Mutations in a minibinder against a NAC domain-containing protein

The target is a NAC domain-containing protein from Pentapetalae.

Target sequence: MEDNNGIINDNKSRIPGFRFYPTEEELISFYLHNKLEGEREDLNRVINRVIPLLPIYEFNPWDLPRYSGVACQGDPEQCFFFIARQESEARGGRPSRLTESGYWKATGSPSYVYSSRNKIIGLKRTMVFYNGRAPHGTKTQWKMNEYKAIQGEPTTTPSATISHLPLVCFYNFITNNNYYYLP

Starting binder sequence: MFDEFMELYEEMKGSDDPEAVKFFLRQYLRQLERTLDAPEVSEEFREEIRRLIREVLRALEEVERR

Predicted starting complex, target first:
Amino acid sequence: MEDNNGIINDNKSRIPGFRFYPTEEELISFYLHNKLEGEREDLNRVINRVIPLLPIYEFNPWDLPRYSGVACQGDPEQCFFFIARQESEARGGRPSRLTESGYWKATGSPSYVYSSRNKIIGLKRTMVFYNGRAPHGTKTQWKMNEYKAIQGEPTTTPSATISHLPLVCFYNFITNNNYYYLP
Amino acid sequence: MFDEFMELYEEMKGSDDPEAVKFFLRQYLRQLERTLDAPEVSEEFREEIRRLIREVLRALEEVERR
Repeated sequence: MEDNNGIINDNKSRIPGFRFYPTEEELISFYLHNKLEGEREDLNRVINRVIPLLPIYEFNPWDLPRYSGVACQGDPEQCFFFIARQESEARGGRPSRLTESGYWKATGSPSYVYSSRNKIIGLKRTMVFYNGRAPHGTKTQWKMNEYKAIQGEPTTTPSATISHLPLVCFYNFITNNNYYYLP
Repeated sequence: MFDEFMELYEEMKGSDDPEAVKFFLRQYLRQLERTLDAPEVSEEFREEIRRLIREVLRALEEVERR
């Protein structure tokens, strides 16, 4: 039926396939912020359709794209989700990031995300999916960035943010090309 | 699905918060511009993207007048 890939699904005559590609500041300061506040129902109706809430660890990463929000449907390389923080996460690094076929493992320490005004607005942690049982899993090309919002200045961050904010945005590389791998 | 994104834009356009509307529109504009810069996009699709960019810019002007 179609010429090519998802760009020309059934919407060729109206809209070419394009990518939802927010900056990290947009993810944290608009999407995550409004989701956490919960007060702006008009904005959150849109936000929830663009970035859905999903218990992502109940799925293997190759299944995540089918649950993407409306802006990412048909995109084989990325998807975004909010998730609720698990109680066990308050203790850090637990393998609560297990799926049926494998596990997500952090590739290093979190780094700060800055606004265009050089204010710290969040934390970013990169994870890689391993297929199989820890610690013997096989590294895959699937990557995820976990974002958490930070409220307050860095000098008050350890006391205020608790770094365990309840919602995060995840996004995922399928092919691990040049994509969201680095801004 | 792209029609659904335009539907979301129309919902945002009705919002009483022009700053939030501008933020959404600027994010959308950046995405369109990034797609326009991709070398693999056909000229037919580039023209569609240019048309959408013009619509978004016009919408931004409208919101700034509020």

All structures and binding outcomes here are computational predictions, and none has been measured.

D17S+Y28M+F45M is predicted to be strongly advantageous over the starting design, which has no reliable docked position. In the variant, Met45 in binder helix 3 rests against target Ile15 and Pro16, while binder Met28 and Ser17 only graze target Phe18 and Arg40, respectively. Flexible methionines may fit where aromatic rings do not, although no mutation is isolated. This variant becomes the incumbent, the best design so far.

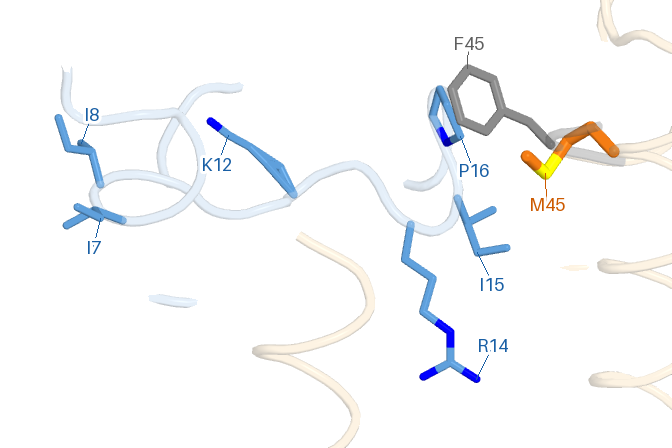
F45M beside target Ile15 and Pro16, with the old side chain gray, the new one orange and target residues blue. The close-ups each come from a single predicted structure, whose polar contacts are dashed; the discussion ignores those that don't recur across predictions.

M1G+Q31M+R34L is predicted to be tolerated, with essentially no change, so the incumbent stays. Binder positions 31 and 34 lose their hydrogen bonds to target Tyr21, but Leu34 also removes a positive charge near target Arg19, and binder Gly1 forms a backbone hydrogen bond with target Ala71. These effects may cancel.

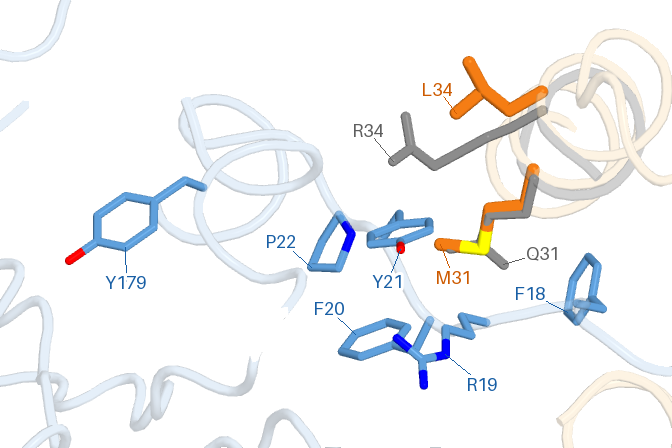
Q31M and R34L with target Phe18, Arg19, Phe20 and Tyr21.

Alone, E55Q is predicted to be damaging and is dropped. Neither side chain at this helix 3 position touches the target consistently. Elsewhere, binder Phe5 loses contact with target Phe18, and binder Gln27 with target Glu26, but the local contacts do not explain why.

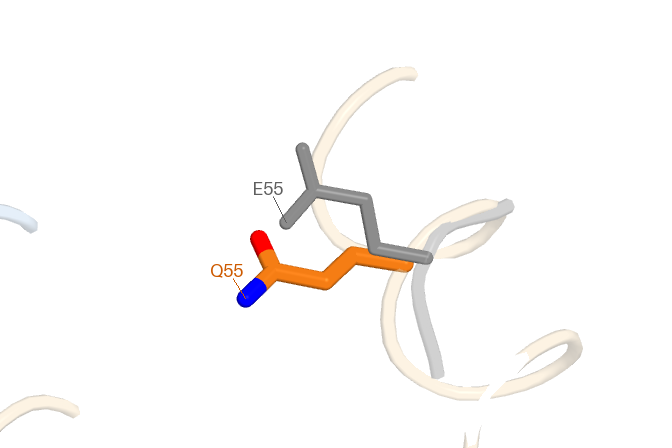
E55Q with the old binder laid onto the new pose and no target residue close enough to draw.

For D3P+S15T+T35V, the predicted effect is advantageous. At the end of binder helix 1, Thr15 replaces serine's hydrogen bond to target Asp42 with packing, and adds a backbone hydrogen bond to target Arg40. Binder Val35 keeps target Gly17 but leaves Phe18, and binder Pro3 remains peripheral. Binder Leu8 also reaches target Val50 and Ala71, suggesting that helix 1 seats better. All three mutations carry forward.

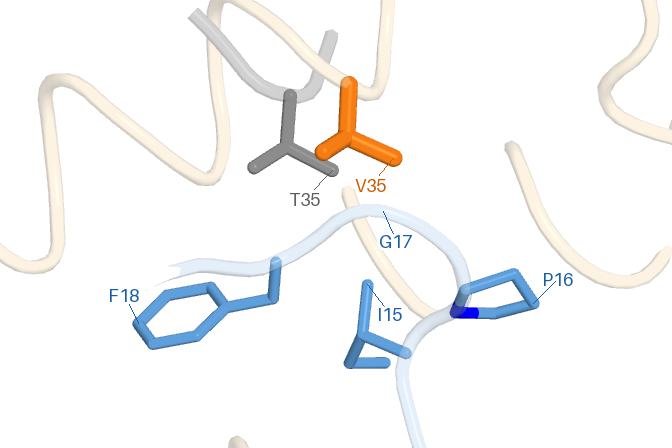
T35V with target Ile15, Pro16, Gly17 and Phe18.

F2M+R30M+R51E is predicted to be severely damaging, leaving no dependable pose. In the incumbent, binder Phe2 lies against target Ile8, Ile15 and Phe18, and binder Arg30 forms a salt bridge with target Glu26. Losing either the ring or the charge could be responsible, whereas binder Arg51 has no stable contact to lose.

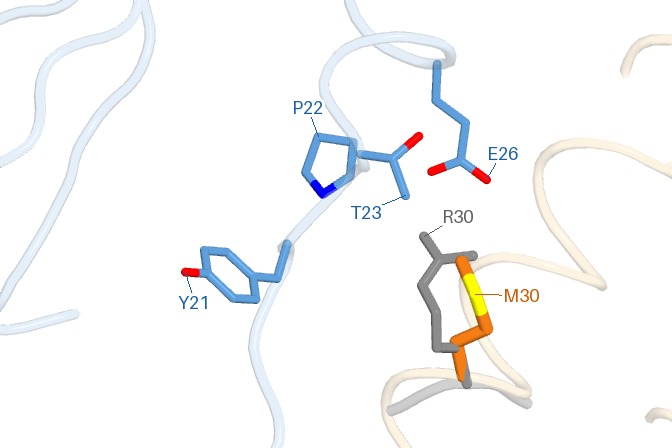
R30M near target Thr23 and Glu26, laid onto the incumbent's pose.

The prediction for M1R+L8K+E48A is also severely damaging, and the docking becomes uncertain. Binder Leu8 normally sits among target Val46, Val50, Val70 and Ala71, where lysine would probably bury a charge. Arginine at binder position 1 may also be repelled by target Arg19, which the methionine contacts.

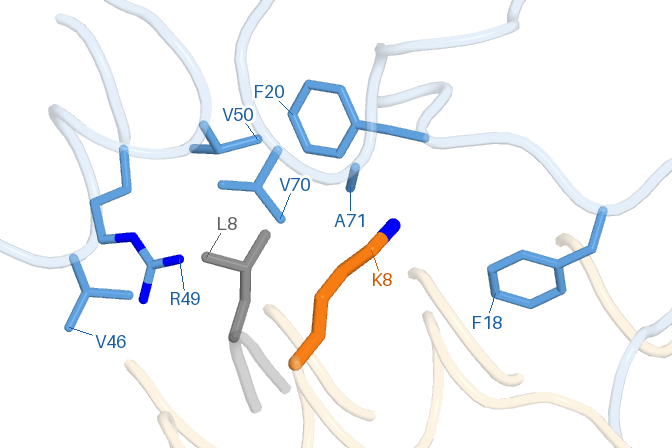
L8K among target Val46, Val50, Val70 and Ala71, laid onto the incumbent's pose.

F5L+Q27L+L32A is predicted to be highly damaging, with no credible complex. Binder Phe5 and Leu32 both contact target Phe18 in the incumbent, so shrinking them probably leaves that ring poorly covered. Leucine at binder position 27 also cannot reproduce glutamine's hydrogen bond to target Tyr31.

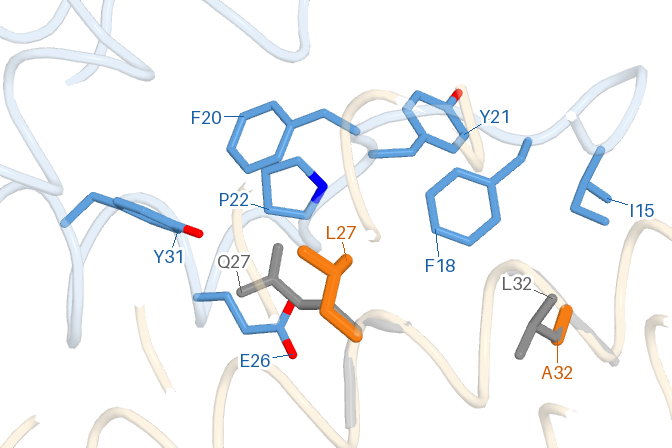
Q27L and L32A with target Phe18, Glu26 and Tyr31, laid onto the incumbent's pose.

With M6E+R30A+L52F, the predicted result is severely damaging, and the pose is unresolved. Binder Arg30 again gives up its pairing with target Glu26. However, glutamate also replaces binder Met6 beside hydrophobic target Ile7, and a bulkier ring replaces binder Leu52 against target Ile8 and Ile15, so the salt bridge cannot be singled out.

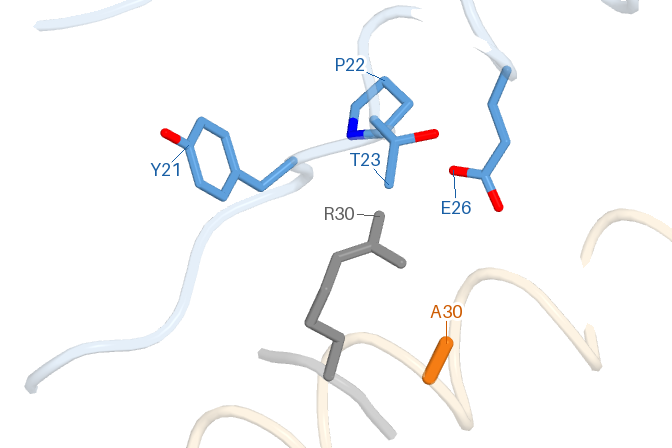
R30A with target Tyr21, Pro22, Thr23 and Glu26.

E4K+E48M+R51H is predicted to be damaging. Binder Lys4 retains target Val70 but loses the glutamate's contact with Ala71, from which binder Phe5 also withdraws. Binder Met48 and His51 make no lasting target contact, so a loosened start of helix 1 is a plausible cause.

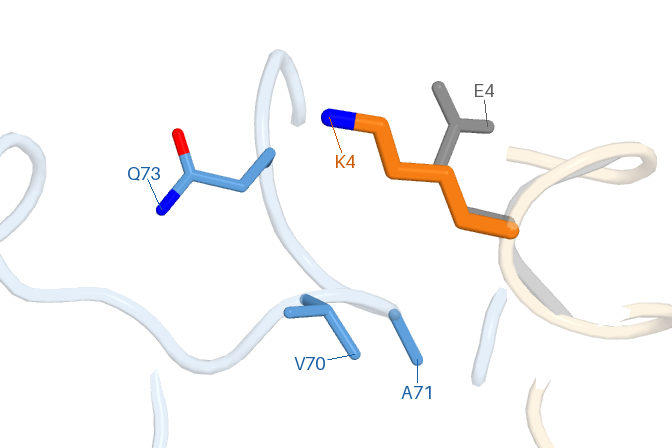
E4K with target Val70, Ala71 and Gln73.

The charge reversal E62R is predicted to be tolerated, with no appreciable gain, and is not retained. Neither residue at this helix 3 position engages the target, which probably explains the indifference. A new contact between binder Ser17 and target Leu43 brings no evident benefit.

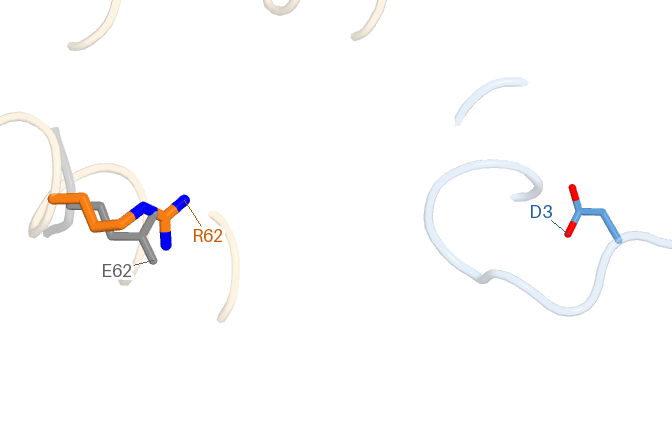
E62R with target Asp3.

M6A+M45S+E62G is predicted to be severely damaging, and no trustworthy pose emerges. Alanine and serine are probably too short to reach target Ile7 and Pro16, which binder Met6 and Met45 respectively touch in the incumbent. Glycine may additionally weaken binder helix 3, even at a position that accepts arginine.

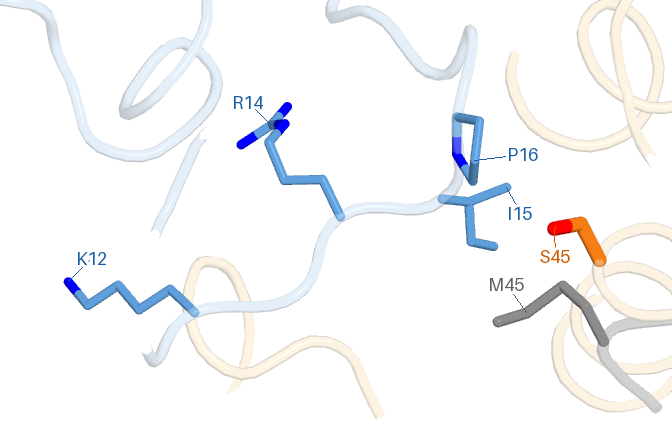
M45S with target Arg14, Ile15 and Pro16.

F5Y+E7D+L8F is predicted to be strongly damaging. The shorter binder Asp7 loses glutamate's salt bridge to target Arg49. Binder Phe8 exchanges target Ala71 for Arg49, perhaps because its ring fits the leucine site poorly. Binder Tyr5 keeps its contacts with target Phe18, Phe20 and Ala71, but brings a hydroxyl into nonpolar surroundings.

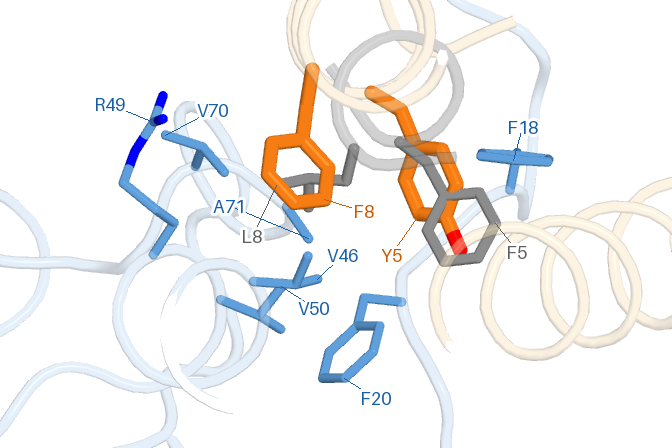
L8F and F5Y with target Phe18, Phe20, Val46, Arg49 and Val50.

The combination F5Y+V35F+I49M is likewise predicted to be strongly damaging. Here binder Tyr5 loses target Phe20, binder Phe35 shifts from target Gly17 to Pro16, and binder Met49 lacks isoleucine's contact with target Ile15. The bond from binder Thr15 to target Arg40 also disappears. Both tyrosine variants fare poorly, although neither tests that mutation alone.

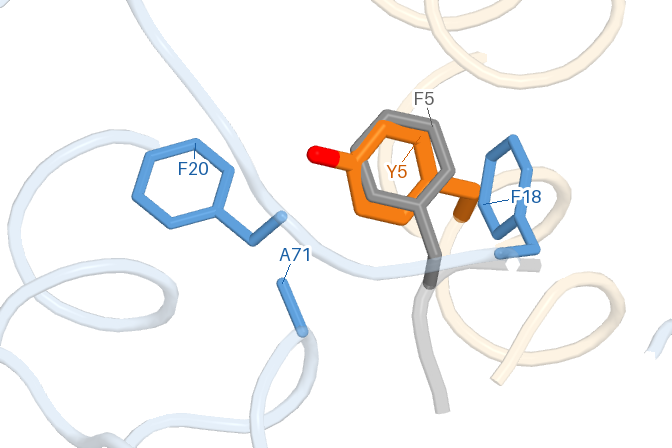
F5Y with target Phe18, Phe20 and Ala71.

M12Q+M28V+E62K is predicted to be highly damaging, leaving the binder's placement uncertain. Glutamine puts a polar amide where binder Met12 meets target Leu43 and Val46. Valine, short and less suited to helices, may miss target Phe18, which binder Met28 reaches. Lys62 is a less likely cause, since arginine is tolerated at that binder position.

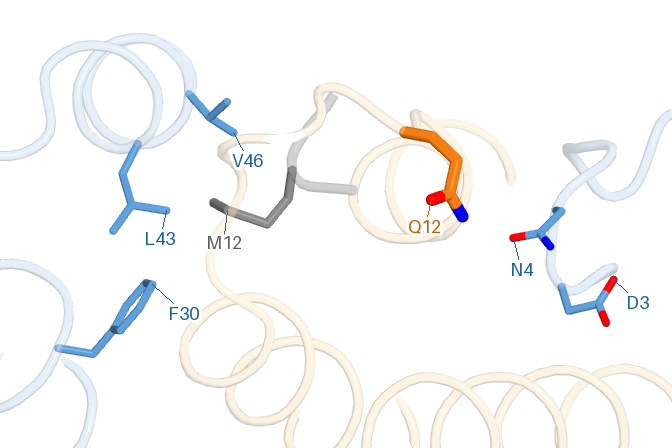
M12Q with target Phe30, Leu43 and Val46, laid onto the incumbent's pose.

On its own, F23V is predicted to be advantageous. Val23 in binder helix 2 contacts target Glu26 and Phe30, as phenylalanine does. Nearby, binder Gln27 gains a hydrogen bond to target Glu26 and contact with Pro22, and binder Gln31 regains target Tyr21. The smaller side chain apparently lets helix 2 settle closer, outweighing some lost packing on helix 1. This variant becomes the incumbent.

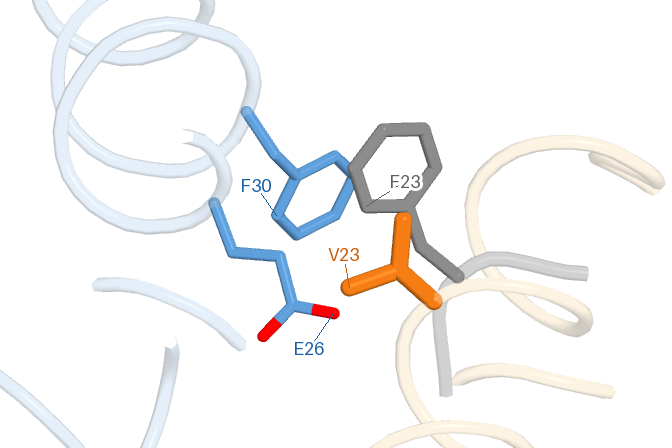
F23V with target Glu26 and Phe30.

E4D+E7K+E11P is predicted to be severely damaging, with no reliable pose. Binder Glu7 and Glu11 both form salt bridges with target Arg49 in the incumbent. Lysine would repel that arginine, while proline removes a charge and probably distorts helix 1. The shorter binder Asp4 may also fall short of target Val70 and Ala71.

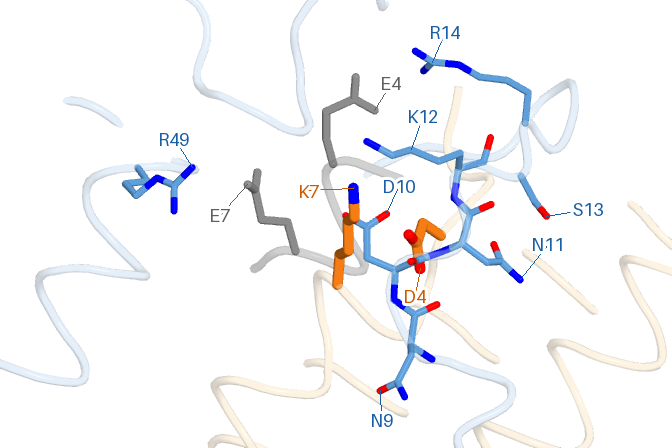
E4D and E7K with target Ser13, Arg14 and Arg49, laid onto the incumbent's pose.

The best design overall carries D3P+S15T+D17S+F23V+Y28M+T35V+F45M. It has a confidently modelled interface and is predicted to bind far better than the starting design.

Final binder sequence: MFPEFMELYEEMKGTDSPEAVKVFLRQMLRQLERVLDAPEVSEEMREEIRRLIREVLRALEEVERR

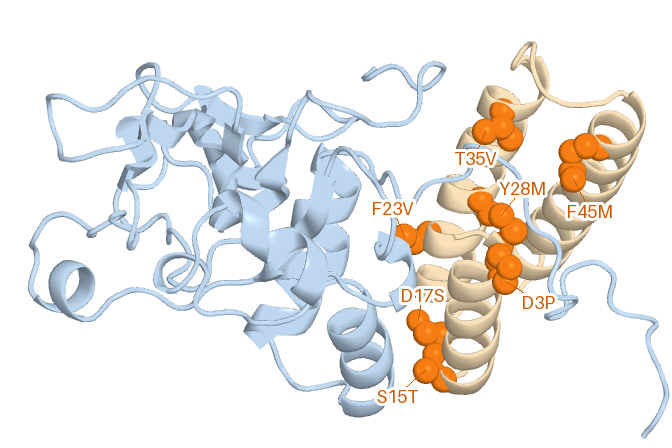
The final complex, with the target pale blue, the binder pale orange and side chains that differ from the start as orange spheres.

The predictions favor well-fitted hydrophobic side chains over the target's nonpolar surface. Binder Phe2, Phe5, Met28 and Leu32 surround target Phe18, binder Leu8, Met12 and Phe24 cover the region around target Val46, and binder Met45 and Ile49 meet target Pro16 and Ile15. At binder position 23, valine is preferred to phenylalanine, the only gain traced to a single mutation.

The favored polar contacts are binder Glu7 and Glu11 with target Arg49, binder Arg30 with target Glu26, binder Gln27 with target Glu26 and Tyr31, and binder Thr15 with target Arg40. The predictions discourage removing these pairings, shrinking or adding polarity to the main hydrophobic contacts, enlarging binder positions 8, 35 or 52, and placing proline or glycine mid-helix, although this evidence comes from combined mutations. Among binder positions with little target contact, 62 accepts a charge reversal, whereas 55 favors glutamate over glutamine.